Antibody Fv design against a bacterial dodecin domain-containing protein

The site on this bacterial dodecin domain-containing protein poses a problem of mixed chemistry. An exposed helix presents alanine, valine and leucine side chains beside both acidic and basic residues, with strands and loops at its edges. A binder has to cover the nonpolar surface while leaving the nearby charges either paired or in contact with water.

Target sequence: MVEKTIDLIGSSSTSIEDAVSLAVARAAVTISGIYHVELSDISAVVEDGLVSRWKVKIKATFPVKDRVHE

Starting Fv: VH: QVQLVQSGAEVKKPGASVKVSCKASGYTFTSYSINWMRQAPGQGLEWMGWINPGSGDTTYADKFQGRVTFTLDTSISTAYMELSRLRSDDTAVYYCARDLDEDQPLIFQYWGQGTLVTVSS VL: DVVMTQSPLSLPVTLGQPASISCRSSQSAEAALGVKLLHWYLQKPGQSPQLLIYLGSRRASGVPDRFSGSGSGTDFTLKISRVEAEDVGVYYCMQIGPGSATFGQGTKLEIK

Predicted starting complex, target first:
């Protein structure tokens, strides 16, 4: 099996989980078969002492056709 | 405010082409994809594809591949949909729509008013 | 090909009563981490469609909290806790995927 991994950034004013979900949703409209997601970076924008946005970087992994056997 | 204004109704004969315009305002045109849908009379909605005004990249739904072309004129913030080799079953209201956010494709927050295209012999 | 089936196709409701619309897909609408690739639109009479719910349960801006979405896998539900006159129209679910979007056939909600 051959796999490919891509990096995506999600952003949410609500939660870390929401930011991840939005990043996955963006990937899923171009890529089928995502089976693994790794959170590689989590940060927050703080305004007036409050978190205004969560930002996450994810690595999404999915299968690709084995080019050696084409 | 975000607004999409489409061109007026069209009447065409089978075999002709039609080009519908969608003029955007109230946002940075090149930051958001434009999607095209249609709705035949008394029928549901059907997605035709999208164009990214920033990159010019297009995706066409399989059903329309080879008959539809999406183009842009970024100087006037306008997207175009051209459908060729028209048939009577292409009679529909055609809509443009902008995605919810620049990173959220295929979530249609803003819609044009629709353009009726009638194909009759 | 994805096939989306809505039920009921016609939904008469008494003002102030709840309403429920079902959407079933021939293919799972779930992506990784349980993300729901399904949205709901309302087309009021004579108007363009408007977004109600996206990613299964998230309300679009300006949508009242009496609208809620739920579901998983192939089965999704839109609920209106108390129907108002302005809710009349045709409701569409839509599933998205790689290079694709597929609408359900619509559910016409009307006041009886």
């Amino acid at each position: 099996m051959v796999e490919k991994t891509i990096d995506l950034i999600g952003s949410s004013s609500t939660s870390i989980e929401d930011a991840v979900s939005l990043a996955v949703a963006r990937a899923a409209v171009t890529i089928s078969g995502i089976y693994h997601v790794e959170l590689s970076d989590i940060s927050a924008v703080v305004e007036d002492g409050l978190v205004s946005r969560w930002k996450v970087k994810i690595k999404a992994t999915f299968p690709v056709k084995d080019r050696v056997h084409e | 405010q975000v607004q999409l204004v489409q061109s007026g109704a069209e009447v065409k004969k089978p075999g002709a082409s039609v080009k519908v315009s969608c003029k955007a305002s109230g946002y940075t045109f090149t930051s958001y994809s434009i999607n095209w849908m249609r709705q035949a009379p008394g029928q549901g909605l059907e997605w035709m594809g999208w164009i990214n005004p920033g990159s010019g990249d297009t995706t066409y739904a399989d059903k329309f591949q080879g008959r539809v072309t999406f183009t842009l004129d970024t100087s006037i913030s306008t997207a175009y949909m051209e459908l060729s080799r028209l048939r009577s079953d292409d009679t529909a209201v055609y809509y443009c729509a902008r995605d919810l956010d620049e990173d959220q494709p295929l979530i249609f927050q803003y819609w044009g008013q629709g353009t009726l295209v009638t194909v009759s012999s | 090909d994805v096939v989306m089936t809505q039920s009921p196709l016609s939904l008469p409701v008494t003002l102030g009563q709840p309403a429920s619309i079902s959407c079933r897909s021939s293919q799972s609408a779930e992506a990784a981490l349980g993300v729901k690739l399904l949205h709901w639109y309302l087309q009021k009479p004579g108007q363009s469609p408007q977004l109600l719910i996206y990613l299964g349960s998230r309300r679009a801006s300006g949508v009242p909290d009496r609208f809620s979405g739920s579901g998983s896998g192939t089965d999704f539900t839109l609920k209106i806790s108390r129907v108002e006159a302005e809710d009349v129209g045709v409701y569409y679910c839509m599933q998205i995927g790689p290079g694709s979007a597929t609408f359900g056939q619509g559910t016409k909600l009307e006041i009886k």

Binder residues carry the prefix H: for the heavy chain or L: for the light chain, and target residues have no prefix. Numbering runs sequentially along each chain and follows no antibody scheme. Every structure and binding effect here is computed, and none of these antibodies has been made or assayed.

Round 1. H:Pro105→Ala, in CDR-H3, ranks better than the starting design. The proline lies against Arg26 and Val29 on the target helix, whereas the alanine sits against Ala25. Nearby, the contact with Leu22 passes from H:Gln104 to H:Asp103. Removing the proline ring reduces bulk and frees the backbone, which may let the loop settle more comfortably on the helix. This design becomes the running best.

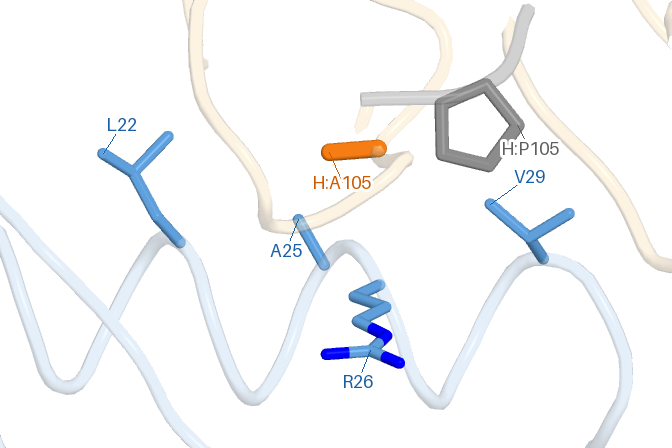
H:Pro105→Ala is shown with Leu22, Ala25, Arg26 and Val29, with the old side chain in gray, the new one in orange and target residues in blue. The close-ups each come from a single predicted structure, whose polar contacts are dashed; the discussion ignores those that don't recur across predictions.

Round 2. L:Tyr54→Arg, in the light-chain framework, is predicted to bind better than the running best. The tyrosine hydrogen-bonds to Asp18 and rests against both Asp18 and Leu22. Arginine replaces these contacts with a salt bridge to Asp18, while a backbone hydrogen bond between H:Asp103 and Arg26 disappears. A guanidinium group at this acidic end of the helix plausibly outweighs the losses. The substitution is carried forward alongside H:Ala105.

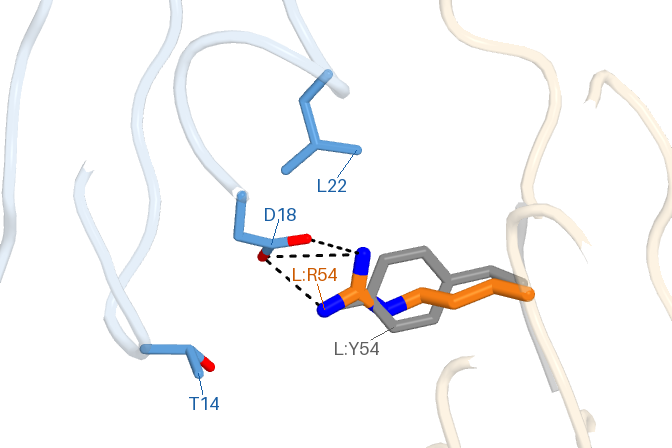
L:Tyr54→Arg is shown beside target residues Thr14, Asp18 and Leu22.

Round 3. With L:Leu55→Tyr, in CDR-L2, the design ranks far worse, and leucine stays. The leucine only grazes Asp18, Ser21, Leu22 and Ala25. The model cannot place the tyrosine variant on the target with any certainty, so there are no new contacts to interpret. One possibility is that the space over the helix is too shallow for a long, rigid aromatic side chain.

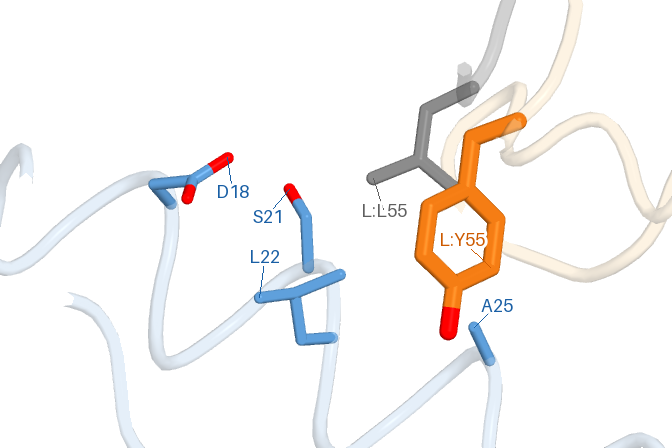
L:Leu55→Tyr appears with Asp18, Ser21, Leu22 and Ala25 of the target.

Round 4. H:Gln104→Tyr, in CDR-H3, leaves the ranking about the same. The glutamine brushes Arg26 and Val29, and the tyrosine makes fuller contact with Arg26. Aromatic rings often lie favorably against arginine, but the added packing brings no clear predicted benefit here. The running best keeps its glutamine.

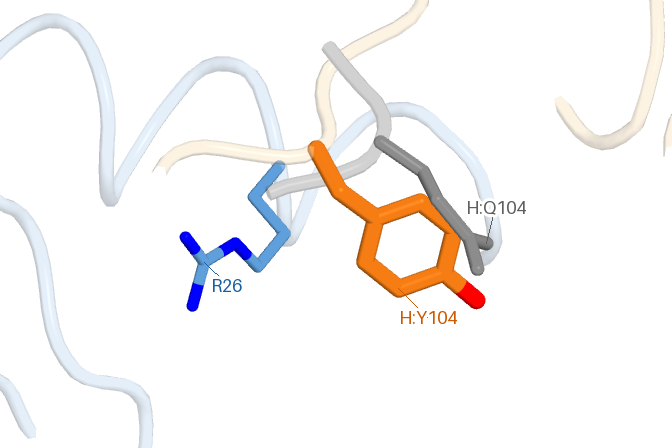
H:Gln104→Tyr is drawn next to target Arg26.

Round 5. L:Ala32→Tyr, in CDR-L1, makes the design less likely to bind, by the model, and is dropped. The alanine rests on Ile34 in the loop after the target helix. Tyrosine instead reaches along Tyr35, His36 and Val37, and L:Ile96 loses its contact with Val29. The larger ring may shift the light chain, gaining surface at the rim at the expense of its fit on the helix.

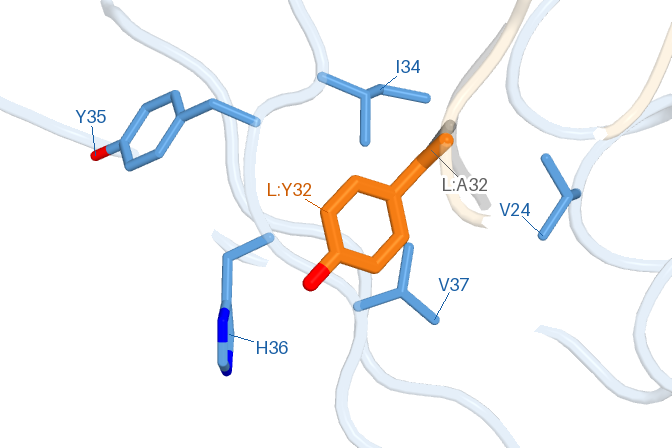
L:Ala32→Tyr is shown with target residues Val24, Ile34, Tyr35, His36 and Val37.

Round 6. Predicted binding is far worse after L:Arg54→Lys, so this framework position keeps its arginine. Both side chains form a salt bridge with Asp18, and the contacts alone do not explain the gap. Arginine's flat guanidinium group can offer a carboxylate a hydrogen-bond geometry that lysine's amine cannot. Taken with round 2, this suggests that the advantage of arginine involves shape as well as charge.

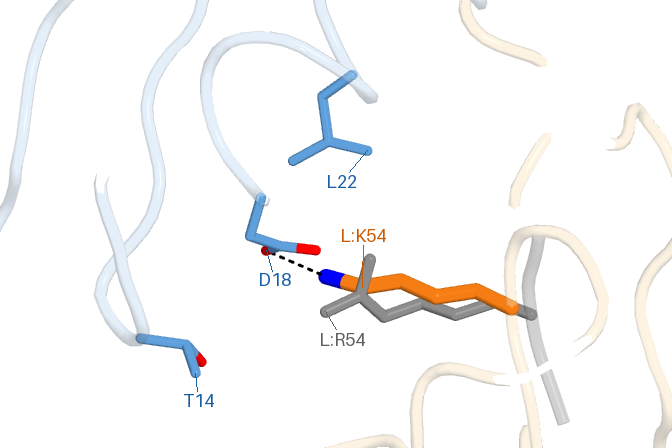
L:Arg54→Lys appears alongside Thr14, Asp18 and Leu22 of the target.

Round 7. H:Gln104→Asp ranks about level with the running best and is not retained. Like the glutamine, the aspartate makes only glancing contact with Arg26 and Val29, although neighboring H:Asp103 regains its backbone hydrogen bond to Arg26. The new carboxylate forms no salt bridge with that arginine. Since amide, aromatic and acidic side chains all fare alike, this CDR-H3 side chain probably contributes little.

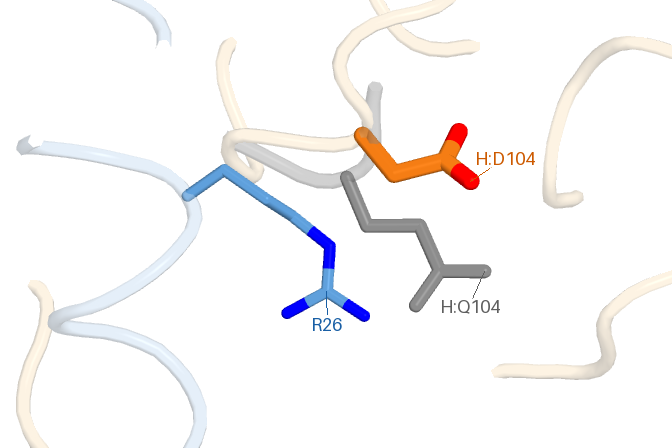
H:Gln104→Asp is shown beside target Arg26.

Round 8. H:Leu100→Asn, in CDR-H3, has little effect on predicted binding. The leucine packs against Leu22, while the polar asparagine scarcely reaches it. Weakening a contact between leucines might be expected to cost something, so this one appears peripheral. Leucine remains in the running best.

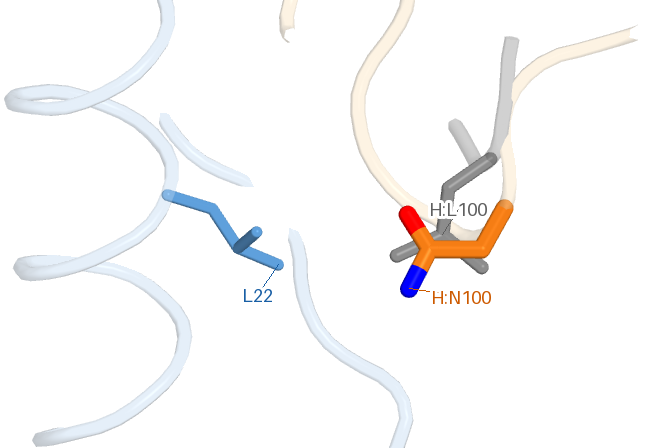
H:Leu100→Asn is drawn with target Leu22.

Round 9. L:Leu37→Phe, in CDR-L1, is predicted to bind far worse and is discarded. The leucine covers Ala25 and Ala28, a flat stretch of the helix, and phenylalanine keeps only Ala28. Elsewhere, L:Ala32 gains a main-chain hydrogen bond with Ile34 and contact with Tyr35, and L:Pro98 meets Thr30. These additions do not compensate, perhaps because the rigid ring prevents the binder from seating closely over the alanines.

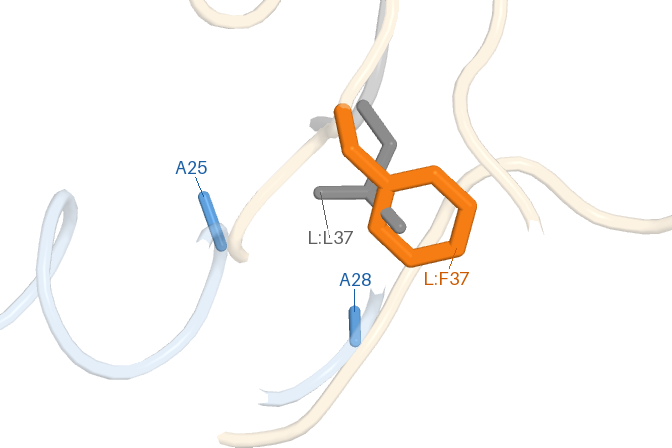
L:Leu37→Phe is shown with Ala25 and Ala28 on the target helix.

Round 10. The ranking is about unchanged by H:Asp101→Leu, in CDR-H3. The aspartate's salt bridge with Arg53, on a target strand, gives way to leucine packing against Leu22. L:Arg54 and L:Leu55 also gain contact with Leu22, and H:Ala105 with Arg26. In return, L:Arg58 loses a hydrogen bond to Ser21 and L:Ile96 leaves Val29. The new packing seems roughly to offset the losses, and the running best retains aspartate.

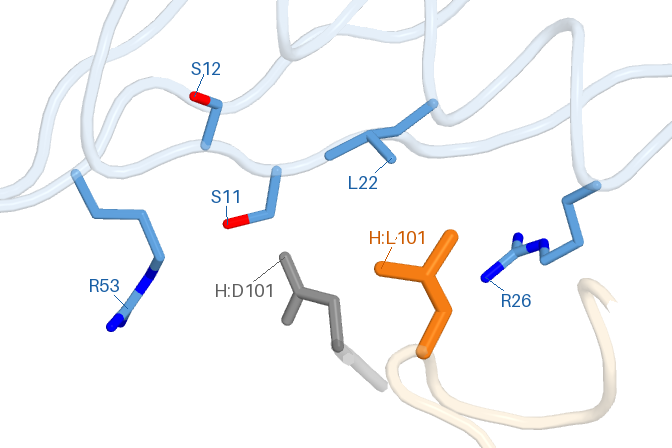
H:Asp101→Leu appears among target residues Ser11, Ser12, Leu22, Arg26 and Arg53.

Round 11. L:Leu37→Gly is about as likely to bind as the running best, by the model, and is not carried forward. Glycine gives up Ala25 and Ala28 and has no consistent target contact. L:Val35 also loses Val24, while Val29 loses both its packing with H:Leu106 and its main-chain hydrogen bond with L:Gly99. Gains on the heavy chain may compensate, as H:Tyr32 hydrogen-bonds to Arg53 and H:Asp101 settles against Ser11 and Leu22. Read with round 9, this suggests that the position tolerates a gap much more readily than extra bulk.

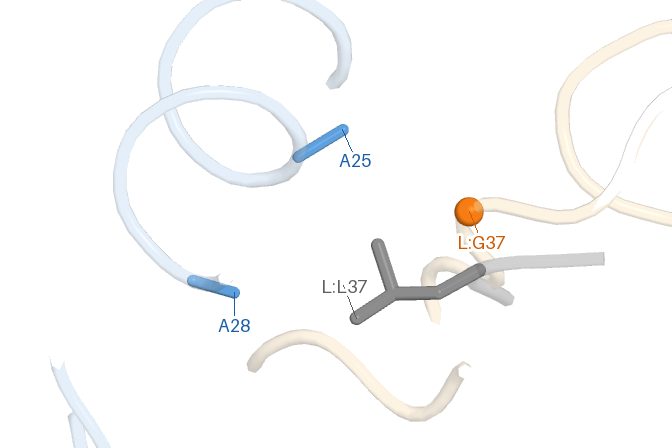
L:Leu37→Gly is drawn beside target Ala25 and Ala28.

Round 12. L:Val35→Glu, in CDR-L1, ranks far worse, and valine is kept. The valine sits against Ser21 and Val24. Glutamate preserves both contacts and adds a hydrogen bond to Ser21, but L:Leu37 loses Ala28. A likely cost is stripping water from a carboxylate beside nonpolar Val24, which a serine hydrogen bond would hardly repay. Repulsion from Glu17 and Asp18, a helical turn from Ser21, may add to it.

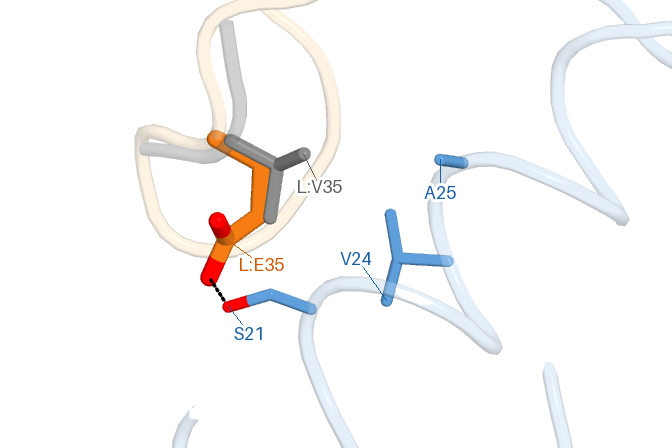
L:Val35→Glu is shown with Ser21, Val24 and Ala25 of the target.

Round 13. With H:Asp103→Asn, in CDR-H3, the design is predicted to bind better. The aspartate lies against Arg26 and forms a salt bridge with it. The neutral asparagine instead hydrogen-bonds to the backbone of Ser11 and packs against Ser11 and Leu22, spanning strand and helix. L:Leu55 also gains contact with Leu22, and L:Pro98 with Ile31. An amide can donate a hydrogen bond and is easier to bury than a carboxylate, which may explain why the exchange pays. The substitution joins the running best.

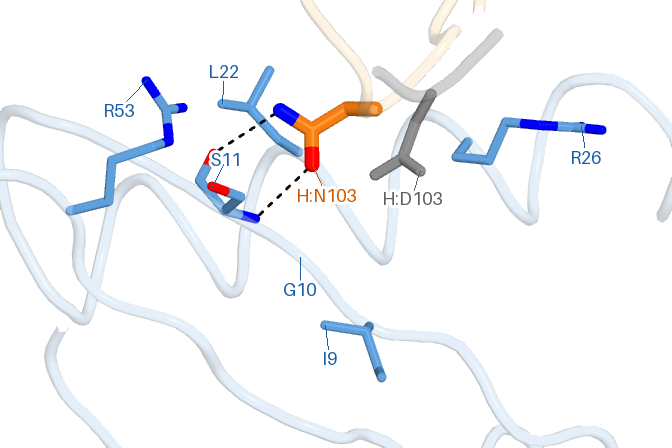
H:Asp103→Asn appears with target residues Ile9, Gly10, Ser11, Leu22, Arg26 and Arg53.

Round 14. H:Leu106→Met, in CDR-H3, makes no clear difference to the ranking. Both side chains rest on Val29, with no contact changes elsewhere. Methionine is more flexible but similar in size and also nonpolar, so it presumably covers the valine equally well. The running best stays with leucine.

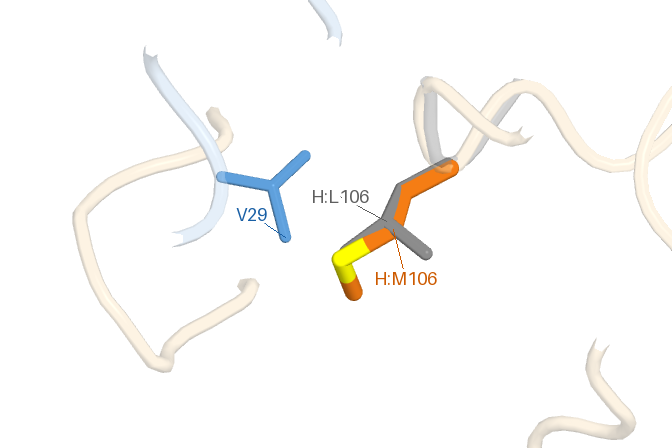
H:Leu106→Met is drawn next to target Val29.

Round 15. L:Pro98→Arg, in CDR-L3, is predicted to bind about as well as the running best and is not adopted. The proline lies against Ile31 and Ser32 just beyond the helix. Arginine trades that packing for a main-chain hydrogen bond with Val29, while L:Val35 gains contact with Ala25. The new bond does not use the charged side chain, and the exchange appears roughly even.

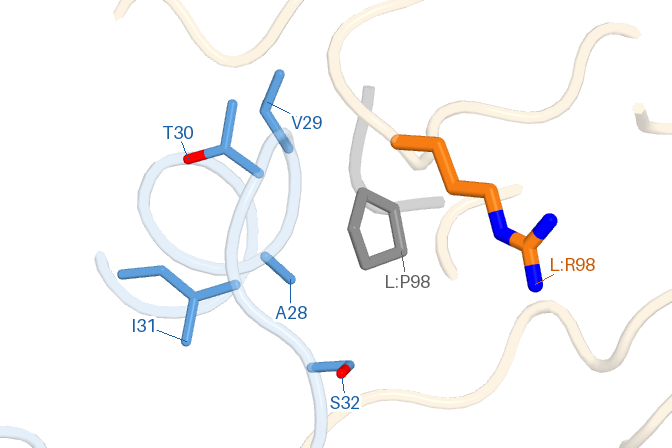
L:Pro98→Arg is shown with target residues Ala28, Val29, Thr30, Ile31 and Ser32.

The best design overall is the one from round 13, which carries H:Pro105→Ala, L:Tyr54→Arg and H:Asp103→Asn. It ranks far better than the starting Fv, and its interface is predicted with confidence.

Final Fv: VH: QVQLVQSGAEVKKPGASVKVSCKASGYTFTSYSINWMRQAPGQGLEWMGWINPGSGDTTYADKFQGRVTFTLDTSISTAYMELSRLRSDDTAVYYCARDLDENQALIFQYWGQGTLVTVSS VL: DVVMTQSPLSLPVTLGQPASISCRSSQSAEAALGVKLLHWYLQKPGQSPQLLIRLGSRRASGVPDRFSGSGSGTDFTLKISRVEAEDVGVYYCMQIGPGSATFGQGTKLEIK

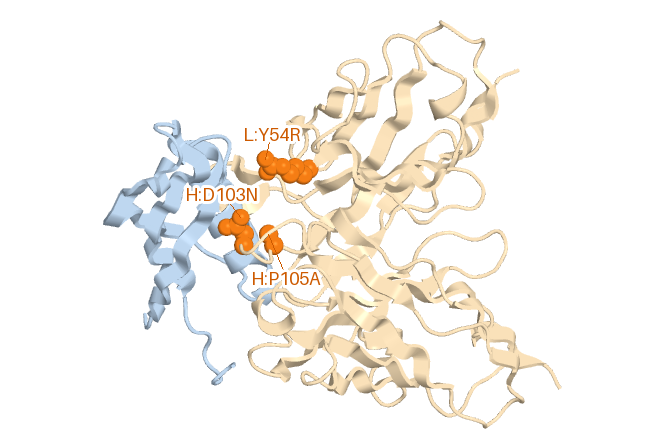
The whole final complex is shown with the target in pale blue, the binder in pale orange and the side chains that differ from the start as orange spheres.

For this target, the predictions favor compact nonpolar side chains along the helix. H:Ala105 lies over Ala25 and Arg26, L:Val35 over Ser21 and Val24, L:Leu37 over Ala25 and Ala28, and L:Leu55 on Leu22. Val29 is covered by L:Ile96 and H:Leu106, where methionine also serves, and its backbone pairs with L:Gly99.

At the edges, they favor specific polar partners. The acidic end of the helix takes arginines, with L:Arg54 pairing with Asp18 and L:Arg58 with Glu17 and Asp18. On the strand side, the neutral amide of H:Asn103 meets the Ser11 backbone, while H:Asp101 and H:Glu102 pair with Arg53. H:Leu100, H:Asp101, H:Gln104 and L:Pro98 tolerate the replacements tried, without gain.

The predictions argue against aromatic bulk in place of L:Leu55 or L:Leu37 and, less strongly, L:Ala32. They also disfavor a carboxylate in place of L:Val35 and lysine as a stand-in for L:Arg54. Throughout, a side chain whose size and polarity fit its patch seems to matter more to predicted binding than additional contacts do.